User: The target is a galectin, a member of a sugar-binding protein family, from the opossum Monodelphis domestica. The binder is an antibody Fv.

Target: GQDKVEIHHMDLKQGMTLKLKGKINDDANGFVINLGQSPGNLDLHFNPRFGEKTIVCNSQNGGRWEQEHRDDHVCFSPGTEIKLTVTLEEDEFQVKLPDGHQVKFPNRRKCSHLPYCCVEGGISLTSFKLD

Starting binder: VH: EVQLVQSGAEVKKPGASVKVSCKASGYTFTKYFIYWVRQAPGQGLEWIGEINIAVDIRNFNEKFKSRATLTVDTSTSTAYLELSSLRSEDTAVYYCARIPPEQYWGQGTLVTVSS VL: DIQMTQSPSSLSASVGDRVTITCKASQNIFFFLAWFQQKPGKAPKGLIYSADNLKSGVPSRFSGSGSGTDFTLTISSLQPEDFATYYCQQYFSVSLTFGQGTKVEIK

Co-folded model of the target and the binder:
Amino acid sequence: GQDKVEIHHMDLKQGMTLKLKGKINDDANGFVINLGQSPGNLDLHFNPRFGEKTIVCNSQNGGRWEQEHRDDHVCFSPGTEIKLTVTLEEDEFQVKLPDGHQVKFPNRRKCSHLPYCCVEGGISLTSFKLD
Amino acid sequence: EVQLVQSGAEVKKPGASVKVSCKASGYTFTKYFIYWVRQAPGQGLEWIGEINIAVDIRNFNEKFKSRATLTVDTSTSTAYLELSSLRSEDTAVYYCARIPPEQYWGQGTLVTVSS
Amino acid sequence: DIQMTQSPSSLSASVGDRVTITCKASQNIFFFLAWFQQKPGKAPKGLIYSADNLKSGVPSRFSGSGSGTDFTLTISSLQPEDFATYYCQQYFSVSLTFGQGTKVEIK
Repeated sequence: GQDKVEIHHMDLKQGMTLKLKGKINDDANGFVINLGQSPGNLDLHFNPRFGEKTIVCNSQNGGRWEQEHRDDHVCFSPGTEIKLTVTLEEDEFQVKLPDGHQVKFPNRRKCSHLPYCCVEGGISLTSFKLD
Repeated sequence: EVQLVQSGAEVKKPGASVKVSCKASGYTFTKYFIYWVRQAPGQGLEWIGEINIAVDIRNFNEKFKSRATLTVDTSTSTAYLELSSLRSEDTAVYYCARIPPEQYWGQGTLVTVSS
Repeated sequence: DIQMTQSPSSLSASVGDRVTITCKASQNIFFFLAWFQQKPGKAPKGLIYSADNLKSGVPSRFSGSGSGTDFTLTISSLQPEDFATYYCQQYFSVSLTFGQGTKVEIK
């Protein structure tokens, strides 16, 4: 969709950190950050939903969604620029929110390398860094 | 040491097919894409396609999509490019590579297509 | 497709010279840019990945810089073995695309 950014050859490895900055649209209902091997093969789907007041995380294997995890710590304000930090570890993803709260999600496939990233929905990506 | 070793030169007639092999060593074969690129004499580089071995998914340059087949044999850590319905303009050096993020290139395979 | 434009197309330089080659992308590719070297009749050899990361075994006289749309490869002191054609290549999108190349010749 509109404002969708896809990266197909990202090199996010275990122990590395992905730092994303984006501006949340004034009328946003939520946004999506997907990390994985390809579209339909996601190791982390990270979906803050403003109407539901929750962050939904999941994985996707061959197009099939798996078991949701939810975290109600939504600290995002429409119309602001935010920073998210994603760390890939052997057993889990750690997503650090703007206020320092961490959302954890299991690394179900124990992947050590992620080539795919997609940012879409009510956020416009302004910065993308790996370190 | 990462190495990509390709099969030898081929001479083909128009309408035939060619299959180029690429044996990888020095890394975990299934964790990285294999890319195929060609270079016609005196020309720049042209991406043919890629395979994500971990999930068995392929992407192609639209120009080659109907004629190129990418396969792997994970037991031998070998990738294959098959290009069918060859034309004289397919004469080129064909490379396999592990390009993003670090670049490792095979030595190249010259395919000559002539009547 | 993302167009990659290199400048200059060719240049002549002497051993010891500082050489600068630029590469411009038709849209933001962040840091997803690689540089490689190719000598006649030889396979390409990787130099730089992620815009500014030197590949292991590549001499430190090679460096890369830039992000977004404008990128630079620098050779701080040209050596005899550096006479070659240099290419940039983006890997942001599914479709990989290459610059047209910059031939570095001995003066």

Where is the site?

Expert: It spans the target's V5 to D11 and K13, along with Q37, S38, N41, the loop residues S112, H113 and P115, and a strand bearing L125 and F128 to L130. Binder residues carry H: or L: for the heavy or light chain, target residues have no prefix, and numbering is sequential along each chain. The structures are computed, so every effect on binding is a prediction rather than a measurement.

User: H:F33, in CDR-H1, rests against H9 and P115. Does the H:F33V variant bind more tightly than the starting design?

Expert: No, predicted binding is far weaker, and the start remains the incumbent. No reliable pose emerges, but valine is probably too short to fill the ring's place.

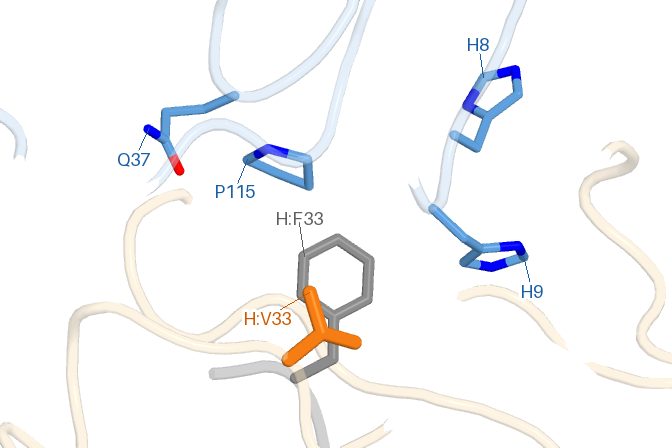
H:F33V, with the old side chain gray, the new one orange, and target residues H8, H9, Q37 and P115 blue. These views use one predicted model apiece and draw its polar contacts as dashes; the text follows the consensus of the predictions, so the two can differ.

User: H:I99, in CDR-H3, has no consistent contact with the target. Is binding lower or higher after H:I99L?

Expert: Much higher in the prediction, and this becomes the incumbent. Leucine reaches H9, while H:Y35 stops packing there. H:Y32 gains a hydrogen bond to K13, H:P100 meets D11, and L:F30 meets V5. Moving the side chain's branch away from the backbone may let the loop fit better around H9.

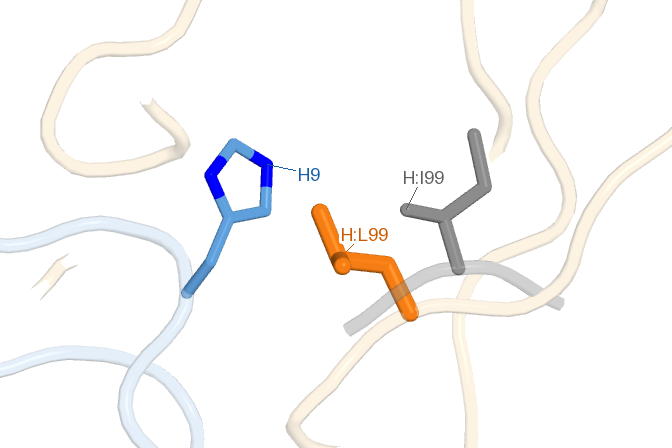
H:I99L beside target H9.

User: H:N52, in CDR-H2, hydrogen-bonds to the backbone of Q37. Does H:N52S reduce affinity?

Expert: Yes, predicted affinity falls sharply, and the binder's placement becomes uncertain. Serine is also polar, but may be too short to make that bond.

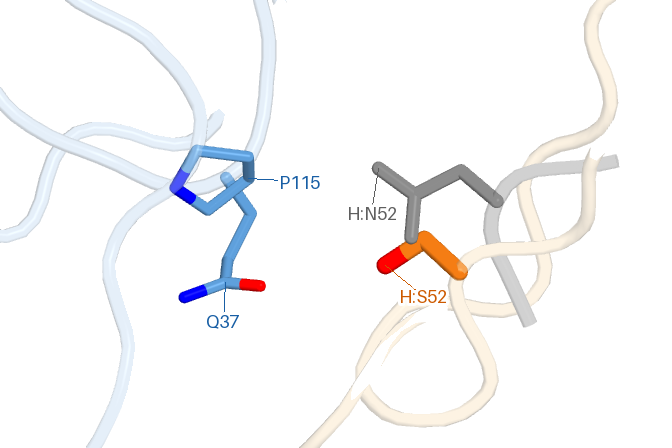
H:N52S with target Q37 and P115.

User: Back to the ring against H9 and P115: does H:F33L impair binding?

Expert: Yes, modelled binding is badly impaired. Leucine keeps P115 but loses H9, and the contacts of H:L99 with H9, H:Y32 with K13 and H:P100 with D11 disappear. H:Y35 and L:L96 pick up H9, and H:V55 picks up N41, apparently without compensating. Hydrophobicity alone seems a poor substitute for a flat ring.

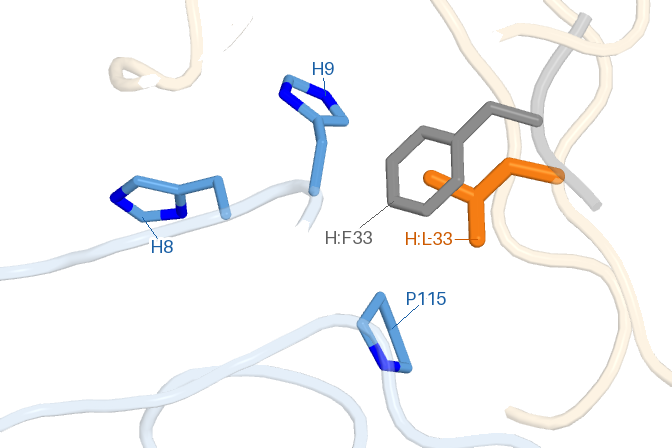
H:F33L with target H8, H9 and P115.

User: True or false: H:F33Y, which keeps a ring at that spot, would outperform the incumbent.

Expert: False, it is expected to underperform by a wide margin. Tyrosine still touches H9 and P115, and L:L96 gains H9, yet the same H:L99, H:Y32 and H:P100 contacts vanish. The added hydroxyl may be hard to accommodate without shifting the interface.

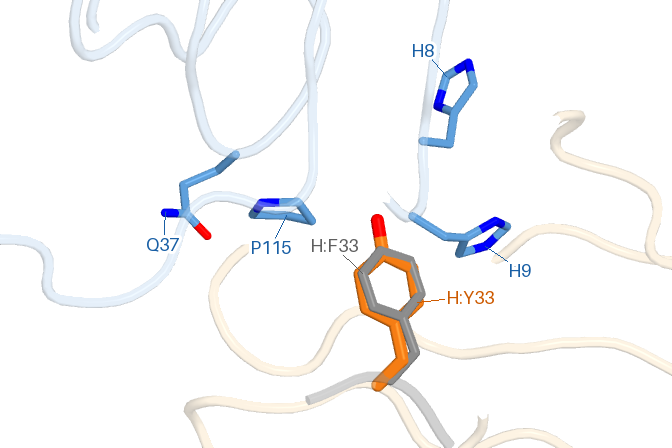
H:F33Y with target H8, H9, Q37 and P115.

User: H:E50, in CDR-H2, lies against H9 and hydrogen-bonds to it. With H:E50I, would the complex be more or less stable?

Expert: Less stable, as computed. Isoleucine preserves the packing but cannot form the hydrogen bond, which suggests that this histidine benefits from a polar partner.

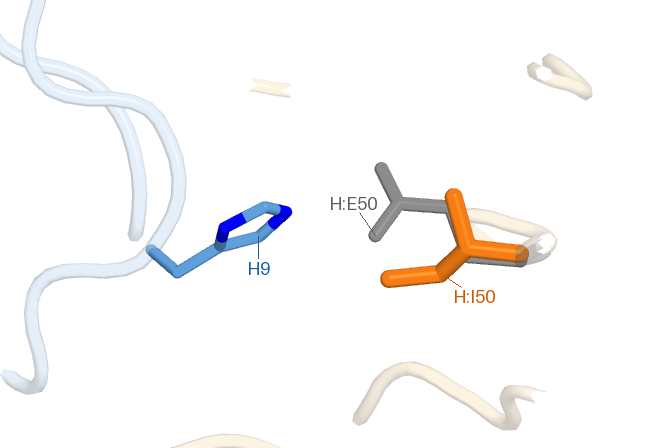
H:E50I beside target H9.

User: H:P100, in CDR-H3, contacts H9 and D11. Does the H:P100Y variant bind more tightly than the incumbent?

Expert: No, predicted binding is much weaker. Tyrosine keeps only H9, whose other partners are reshuffled: H:F33 and H:L99 lose contact and H:E50 loses its hydrogen bond, while H:Y35 gains one and joins L:L96 in packing there. A bulky ring replacing a compact, rigid proline probably distorts this pocket.

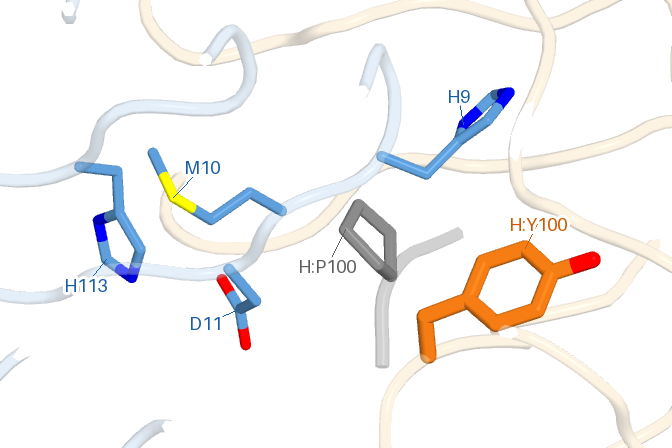
H:P100Y with target H9, M10, D11 and H113.

User: Its neighbor H:P101 sits against D11. Is binding lower or higher after H:P101G?

Expert: Higher, by prediction, so this round gives a new incumbent. Glycine only grazes D11, and L:Y91 stops packing against H9, so the contacts don't explain the gain. Extra backbone freedom might relax the loop.

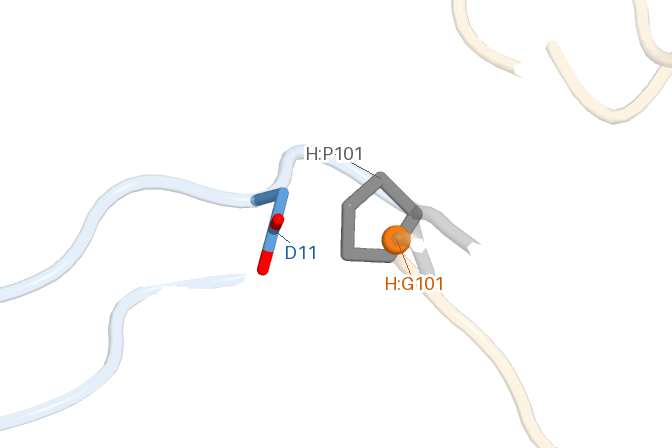
H:P101G beside target D11.

User: H:N52G removes the side chain that bonds to the Q37 backbone. Does it reduce affinity?

Expert: Yes, computed affinity drops steeply, again without a dependable pose. Together with serine, this points to a need for asparagine's amide and reach.

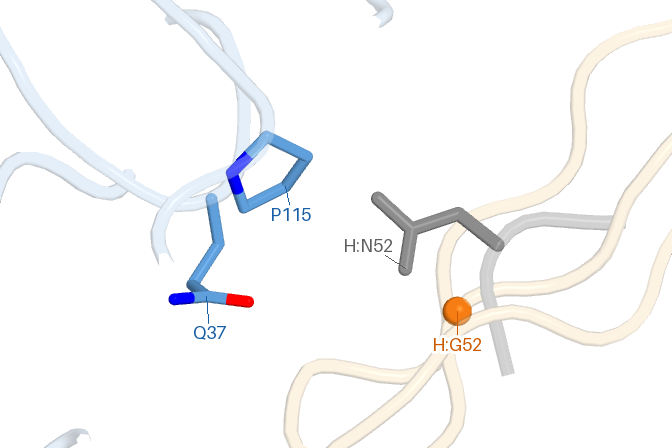
H:N52G with target Q37 and P115.

User: H:L99 touches H9, H:G101 grazes D11, and L:Y91, in CDR-L3, hydrogen-bonds to H9 through its own backbone. Do H:L99T, H:G101Y and L:Y91L together impair binding?

Expert: Yes, predicted binding suffers severely, and no trustworthy arrangement is found. The set replaces both earlier helpful residues and removes an aromatic ring near H9, but the blame cannot be pinned on any one change.

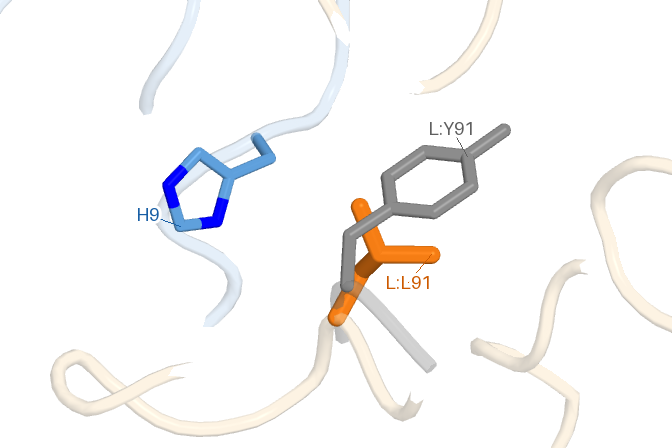
L:Y91L beside target H9.

User: L:N53, in CDR-L2, makes no lasting contact. True or false: L:N53K would outperform the incumbent.

Expert: False, the two are predicted to roughly tie, and the incumbent stays. Lysine merely brushes L130, probably too peripheral a contact to matter.

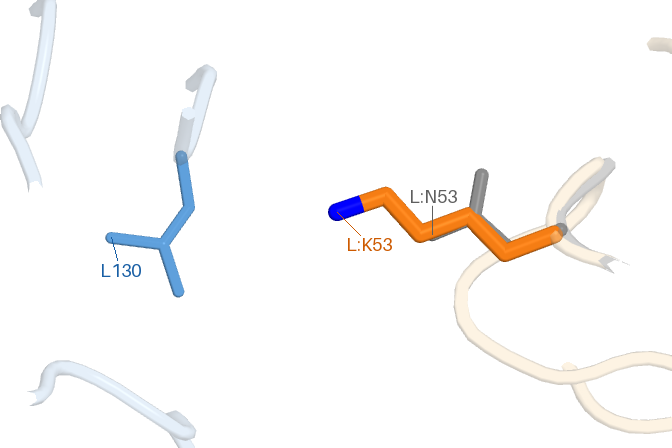
L:N53K beside target L130.

User: H:K31, in CDR-H1, hydrogen-bonds to S112 and leans on H113. H:Q103, in CDR-H3, has no regular contact, and L:V94, in CDR-L3, touches H8. With H:K31D, H:Q103F and L:V94A, would the complex be more or less stable?

Expert: More stable in the prediction, and all three enter the incumbent. Aspartate keeps H113 but loses the S112 bond, phenylalanine finds no steady partner, and alanine still touches H8. Elsewhere, H:N52 adds a hydrogen bond to Q37, L:F32 and L:Y91 settle against H9, and H:Y32 leaves H113. The binder may sit better overall, though no single change can be credited.

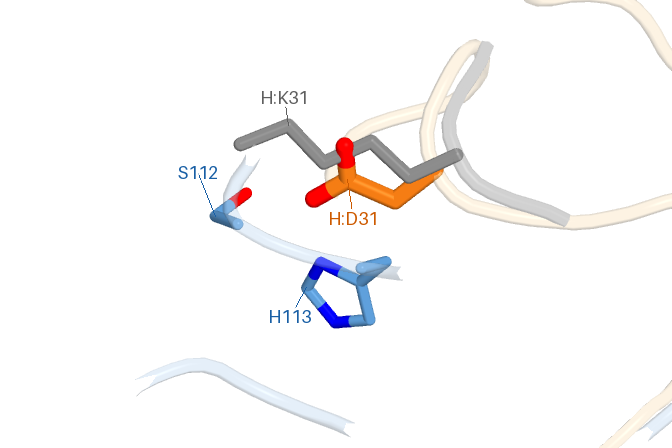
H:K31D with target S112 and H113.

User: L:S93, in CDR-L3, uses its backbone to hydrogen-bond to H9. Does the L:S93R variant bind more tightly?

Expert: No, modelled binding is weaker. That bond survives, and the H:D31 backbone gains one to H113, so the contacts leave the loss unexplained. A long, positively charged side chain may simply suit this position less well.

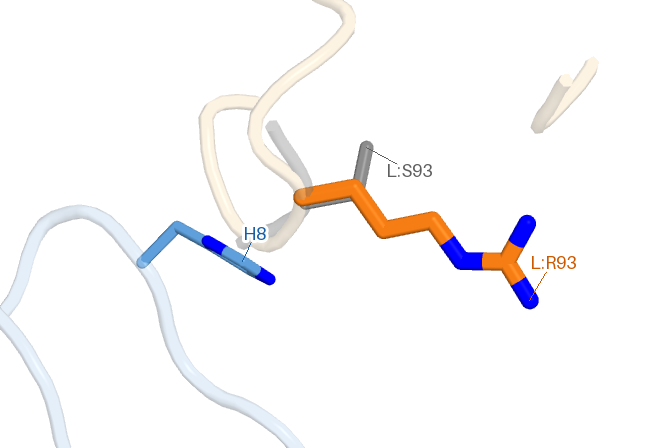
L:S93R beside target H8.

User: H:A54, in CDR-H2, just skims Q37. Is binding lower or higher after H:A54M?

Expert: Neither; predicted binding is essentially the same, and alanine stays. Methionine lies against Q37, but H:N52 loses its added hydrogen bond to that residue, so the effects may cancel.

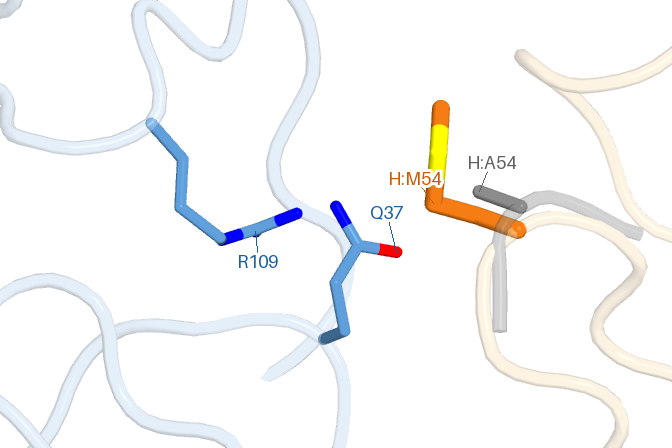
H:A54M with target Q37 and R109.

User: Which design is best overall?

Expert: The incumbent, carrying H:K31D, H:I99L, H:P101G, H:Q103F and L:V94A, which is predicted to bind far better than the start.

Final binder: VH: EVQLVQSGAEVKKPGASVKVSCKASGYTFTDYFIYWVRQAPGQGLEWIGEINIAVDIRNFNEKFKSRATLTVDTSTSTAYLELSSLRSEDTAVYYCARLPGEFYWGQGTLVTVSS VL: DIQMTQSPSSLSASVGDRVTITCKASQNIFFFLAWFQQKPGKAPKGLIYSADNLKSGVPSRFSGSGSGTDFTLTISSLQPEDFATYYCQQYFSASLTFGQGTKVEIK

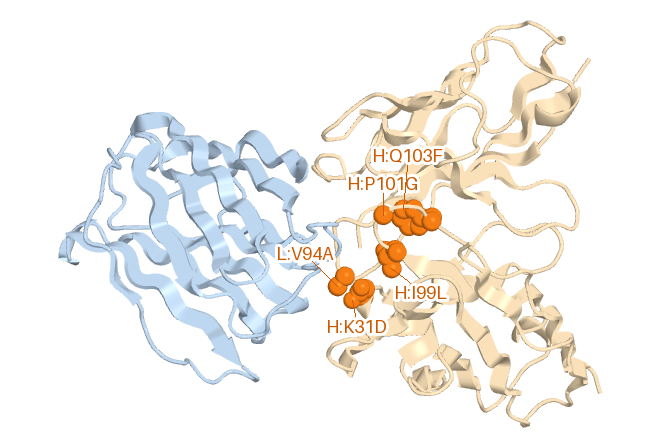
The final complex, with the target pale blue, the binder pale orange, and side chains that differ from the start as orange spheres.

User: What does this target want from a binder?

Expert: The predictions favor a snug pocket around H9: phenylalanine at H:33, leucine at H:99, proline at H:100 and a hydrogen-bonding glutamate at H:50, supported by backbone bonds from L:Y91 and L:S93. They also favor asparagine at H:52 to hold Q37, and glycine over proline at H:101.

In the modelled complex, L:F30, L:F31, L:F32 and L:F92 cover a hydrophobic patch of V5, I7, M10, L125, F128 and L130, and the L:F92 backbone pairs with that of H8, although no round tests those positions.

The predictions argue against aliphatic side chains or tyrosine at H:33, shortening H:52, trading the H:50 hydrogen bond for packing alone, a bulky ring at H:100, and arginine at L:93. Longer side chains at the rim, at L:53 or H:54, bring no expected gain.